Client: The target is DinB, a bacterial damage-inducible protein, with this sequence: MTPEQAQVVVQLYCQDAATEAPTTRKVIAAVPAAKGAYAPHPTSTSALDLAWHIASSEVWFLNGVAAGNFPMEENKRPDSVRTPADVLAWYDSHFGPALEAARNISPELAAREIDFFGVVKLPNALYLGFMIKHSVHHRGQLSAYLRPMGAKVPSIYGGSADEPFEAAAATA

My starting nanobody is: QLQLVESGGGLVQAGGSLRLSCTASGSTFLMGWFRQGPGKEREFVAVIITLMGTTYYVDSVKGRFTISRDNAKNTLYLQMNSLKSEDTAVYYCAALDEFNIGKKYWGKGTRVTVSS

What is the site like?

Consultant: It combines a hydrophobic patch, including DinB's Phe116, Val119 and Phe130, with helical histidines and a loop carrying Glu73 and Glu74. The structures and binding changes I describe are all computed, not measured.

Client: Binder Phe99 rests against target Thr45, His53 and His138, while binder Asn100 touches Glu74 and hydrogen-bonds to Asn75's backbone. Is asparagine in place of Phe99, with glutamine in place of Asn100, a neutral change?

Consultant: No, it's predicted to be highly detrimental. The mutant can't be placed reliably on DinB. Losing the aromatic ring may be responsible, but the two mutations aren't separated. The starting design remains our template.

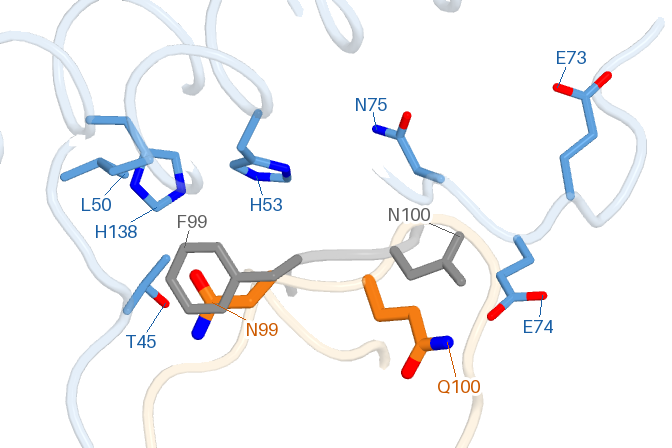
Asparagine in place of Phe99 and glutamine in place of Asn100, with old side chains gray, new ones orange, and target residues, including His53 and Asn75, blue. Each close-up shows one of several predicted models, with close polar atoms joined by dashes; the text goes by what most predictions agree on, which may be fewer bonds.

Client: Is histidine in place of Asn100, which touches that target loop, deleterious on its own?

Consultant: No, it's modelled as neutral. Histidine makes no lasting contact, suggesting that asparagine's loop contacts contribute little. The template stands.

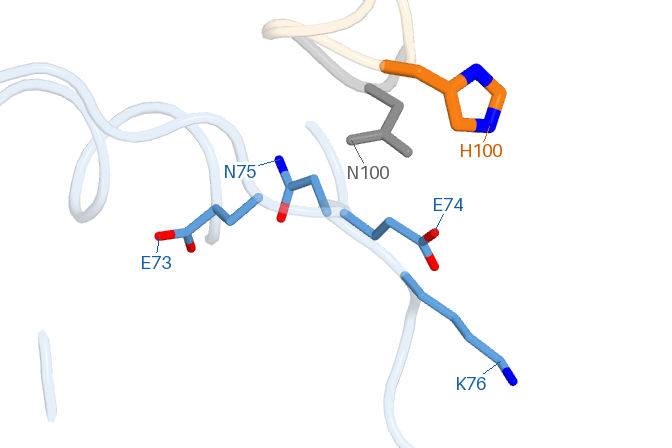
Histidine in place of Asn100, beside target Glu74 and Asn75.

Client: Binder Val47 touches target Val119. Is methionine in place of Val47, with tryptophan in place of Phe99 by the target histidines, likely to hurt?

Consultant: No, the predicted interaction stays about the same. Methionine additionally reaches target Val120, and tryptophan reaches Leu50, but together the extra bulk brings no evident benefit. Neither is kept.

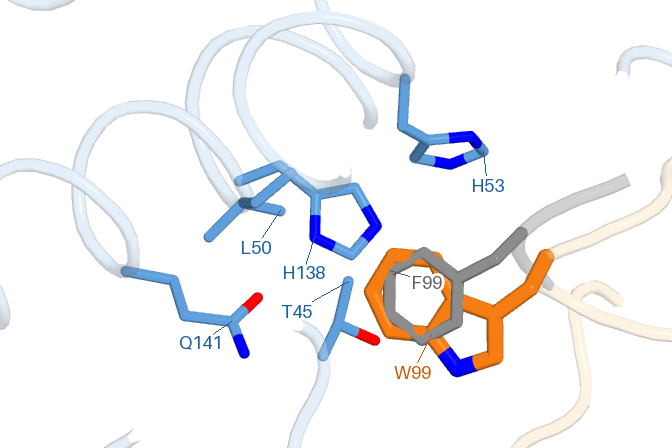
Tryptophan in place of Phe99, near target Thr45, Leu50, His53 and His138.

Client: Binder Ile101 lies against target His53, Trp60 and Phe61. Would lysine in place of Ile101 make a stronger or weaker binder?

Consultant: Much stronger, by prediction. Lysine lies along target Trp60 and Glu73, hydrogen-bonds to Ser57, and pairs its backbone with Glu73's. Its long carbon chain probably suits the ring, while its positive tip suits the polar, acidic surroundings. Other contacts shift too: binder Leu96 gains target Val119, and binder Phe44 loses it. This mutant becomes the template.

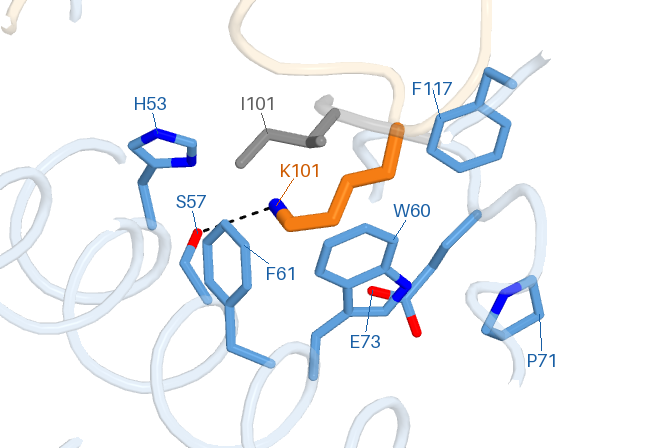
Lysine in place of Ile101, among target Ser57, Trp60 and Glu73.

Client: Good or bad for binding: histidine in place of Lys101, which holds target Ser57, Trp60 and Glu73?

Consultant: Very bad, in the model. Histidine only grazes those residues and forms neither hydrogen bond. It is shorter, stiffer and mostly uncharged, so it probably can't span the same partners.

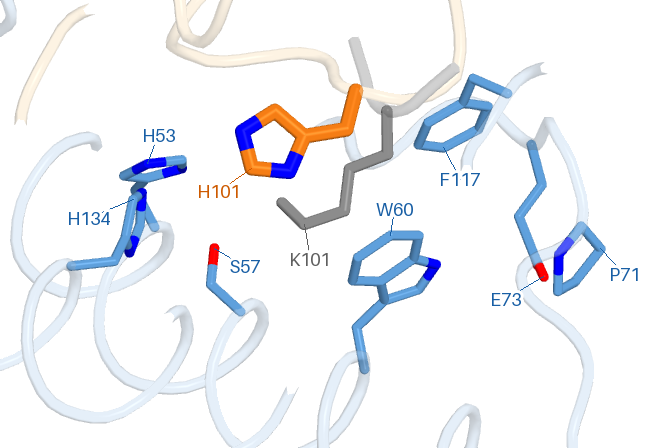
Histidine in place of Lys101, near target Ser57, Trp60 and Glu73.

Client: At that same spot, is threonine in place of Lys101 something I'd regret ordering?

Consultant: Probably; predicted binding gets far worse. Threonine merely brushes target Met72, Glu73 and Phe117, and some packing on Phe116 and Phe130 disappears elsewhere. A hydroxyl on so short a side chain seems unable to replace lysine's tip.

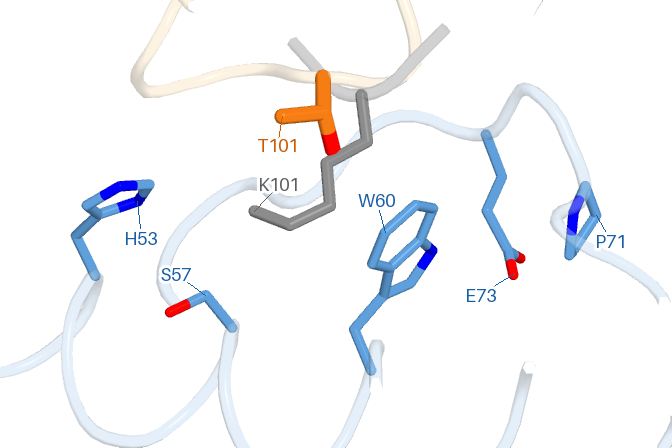
Threonine in place of Lys101, with target Ser57, Trp60 and Glu73.

Client: Is tyrosine in place of Lys101, beside target Trp60, neutral for binding?

Consultant: No, it's computed to be strongly detrimental. Tyrosine retains the Trp60 contact and the backbone bond to Glu73, but misses Ser57. That suggests lysine's side-chain bond or charge matters beyond simply filling space. Lys101 stays.

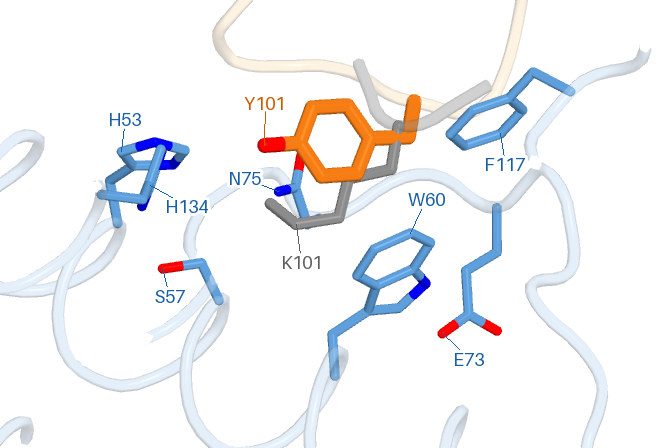
Tyrosine in place of Lys101, near target Ser57, Trp60 and Glu73.

Client: In this template, binder Phe99 meets target Thr45, His53 and Asn75. Is valine in place of Phe99 deleterious?

Consultant: Yes, it's predicted to be deleterious. Of those contacts, only Asn75 survives. Valine is hydrophobic but apparently too short to reach the others, so Phe99 stays.

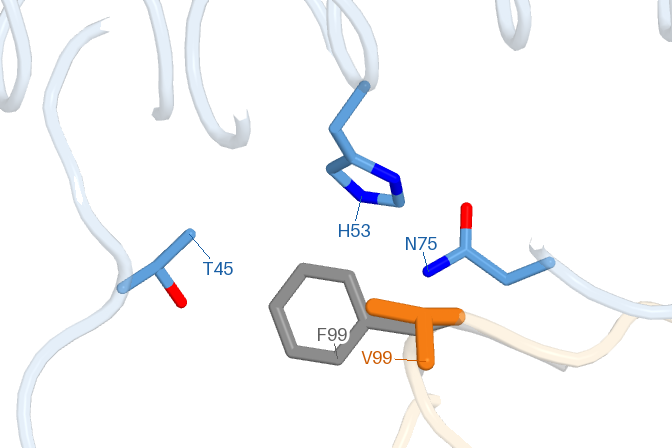
Valine in place of Phe99, with target Thr45, His53 and Asn75.

Client: Binder Met52 leans on target Phe130 and Lys133. Is lysine in place of Met52 likely to hurt the interaction?

Consultant: Yes, it's expected to hurt. The new lysine finds no stable partner, plausibly because its charge is unwelcome beside Lys133 and a hydrophobic surface. The template is unchanged.

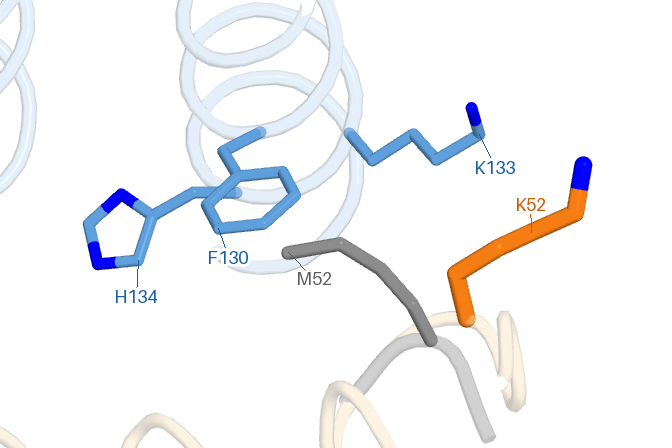
Lysine in place of Met52, near target Phe130 and Lys133.

Client: Next door, binder Leu51 touches target His134, His137 and His138. With isoleucine in place of both Leu51 and Met52, is the binder stronger or weaker?

Consultant: Stronger, in the prediction, and both mutations enter the template. Ile51 retains His137 and His138, while Ile52 retains Phe130 and Lys133. With no new partners, the contacts don't explain the gain. Stiffer, branched side chains may fit better, but neither mutation can take the credit alone.

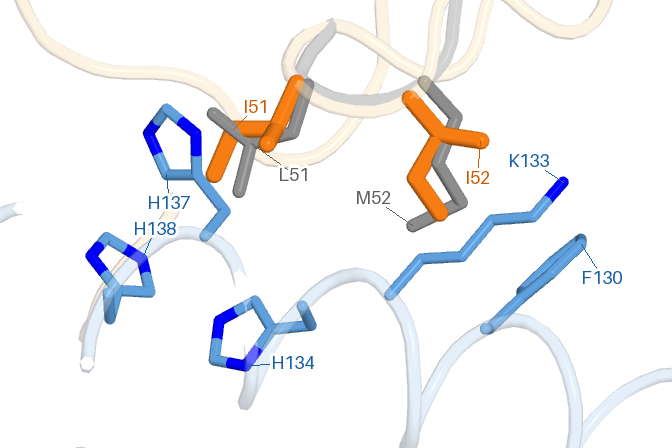
Isoleucine in place of Leu51 and Met52, beside target Phe130, Lys133, His137 and His138.

Client: Binder Glu98 hydrogen-bonds to target His53, His134 and His138, and also presses against His53. Good or bad: aspartate in place of Glu98?

Consultant: Neither, as modelled. Aspartate loses that packing but preserves the hydrogen bonds, suggesting the carboxylate matters more than its exact reach. The template keeps Glu98.

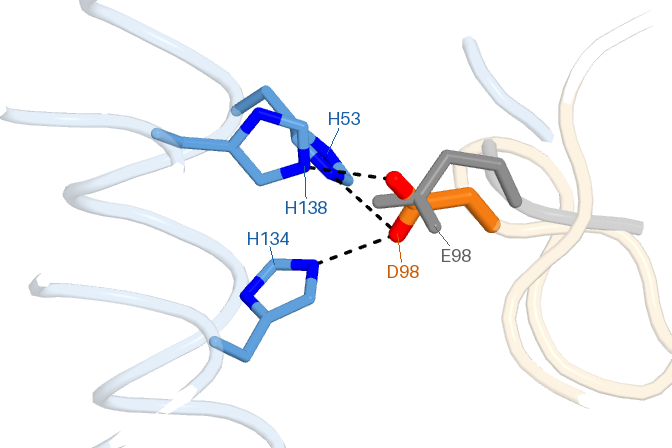
Aspartate in place of Glu98, among target His53, His134 and His138.

Client: Would I regret ordering isoleucine in place of Lys101, restoring the original residue where lysine bonds to target Ser57 and Glu73?

Consultant: Probably; computed binding falls sharply. Isoleucine touches target Trp60 and Phe116 but makes neither bond. Hydrophobic contact alone appears insufficient here, so lysine remains.

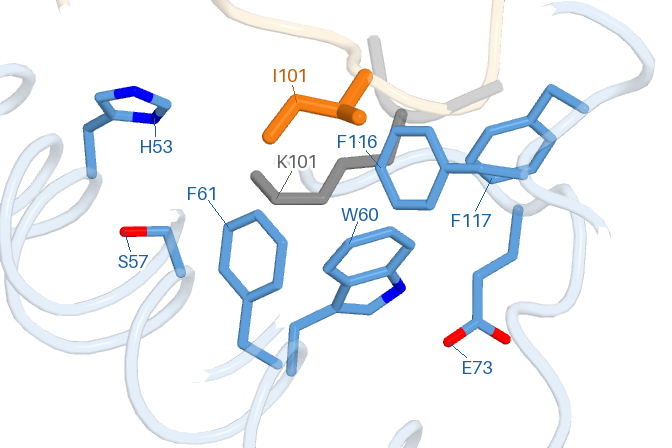
Isoleucine in place of Lys101, near target Ser57, Trp60, Glu73 and Phe116.

Client: Binder Leu30 nestles against target Phe116 and Val119. Is histidine in place of Leu30 a neutral change?

Consultant: No, it's predicted to be severely detrimental, with no dependable bound arrangement to inspect. A polar ring probably suits this greasy strand poorly. Leu30 stays.

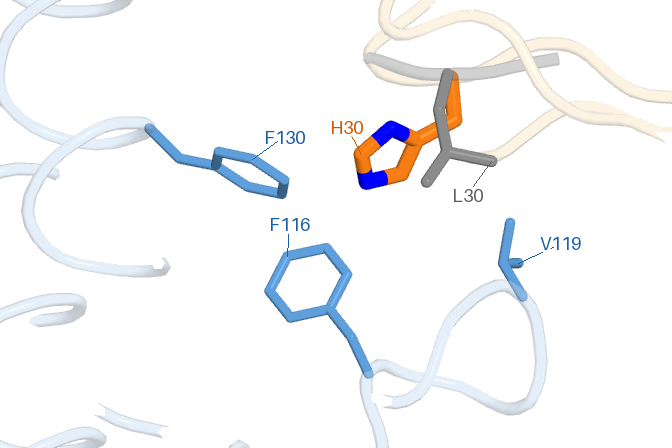
Histidine in place of Leu30, with target Phe116, Val119 and Phe130.

Client: Binder Ile49 contacts target Phe130. Is phenylalanine in place of Ile49 deleterious?

Consultant: No, it's modelled as advantageous and joins the template. Phe49 meets the same Phe130, while binder Phe29 loses its contact there. Ring-against-ring packing may be the benefit, though the contacts alone don't establish that.

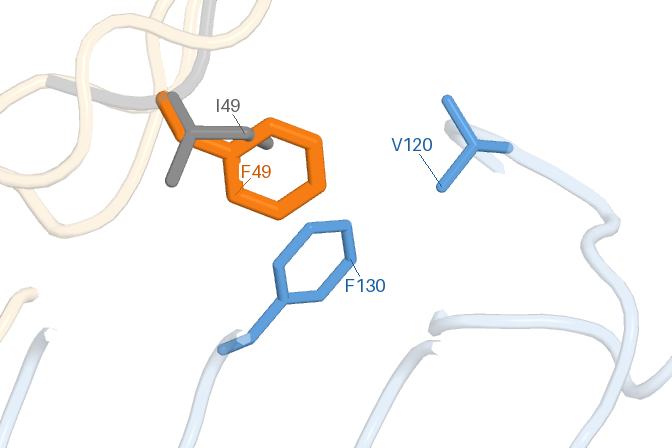
Phenylalanine in place of Ile49, beside target Val120 and Phe130.

Client: Binder Phe29 now touches target Phe61, Phe116 and His134. Is methionine in place of Phe29 likely to hurt?

Consultant: No, predicted binding is about the same. Methionine holds both phenylalanines but loses His134. Meanwhile, binder Phe49 gains target Val120 and Leu122, and binder Val47 loses target Val119. A flexible hydrophobic chain seems adequate here, but the template keeps Phe29.

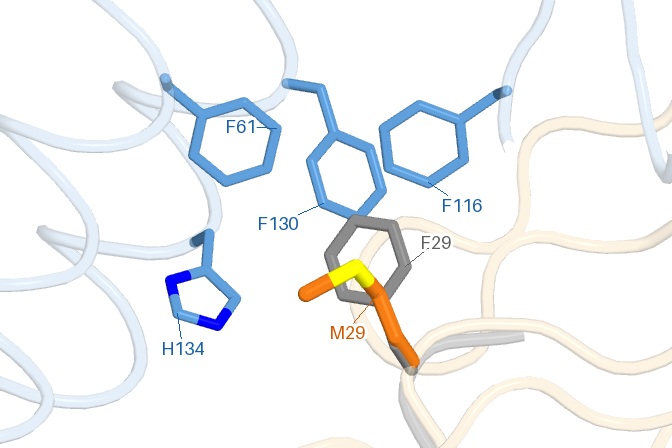
Methionine in place of Phe29, near target Phe61, Phe116 and His134.

Client: Which design comes out best overall?

Consultant: The one carrying Phe49, Ile51, Ile52 and Lys101. It is predicted to bind far better than the starting nanobody, with a confidently modelled interface. Its sequence is: QLQLVESGGGLVQAGGSLRLSCTASGSTFLMGWFRQGPGKEREFVAVIFTIIGTTYYVDSVKGRFTISRDNAKNTLYLQMNSLKSEDTAVYYCAALDEFNKGKKYWGKGTRVTVSS

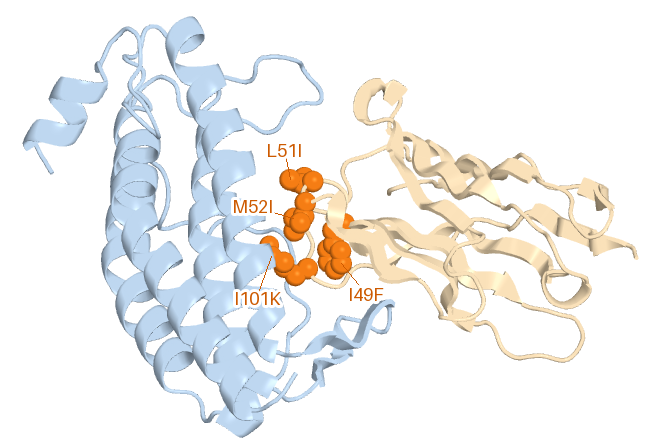
The final complex, with DinB pale blue, the nanobody pale orange, and side chains that differ from the start as orange spheres.

Client: So what does DinB want from a binder?

Consultant: The predictions most clearly favor lysine at binder position 101, engaging target Ser57, Trp60 and Glu73. Nearby, either acidic residue at 98 serves the target's histidine cluster, and a large aromatic at 99 reaches Thr45 and His53. Position 100 appears less demanding.

On the hydrophobic patch, they favor leucine at 30 against target Phe116 and Val119, phenylalanine at 49 against Phe130, and phenylalanine or methionine at 29. Isoleucines at 51 and 52 are favored as a pair, along the target's helical surface from Phe130 to His138.

They argue against histidine, threonine, tyrosine or isoleucine at 101, shrinking 99 to valine, placing histidine at 30, or putting lysine at 52 beside the target's own Lys133.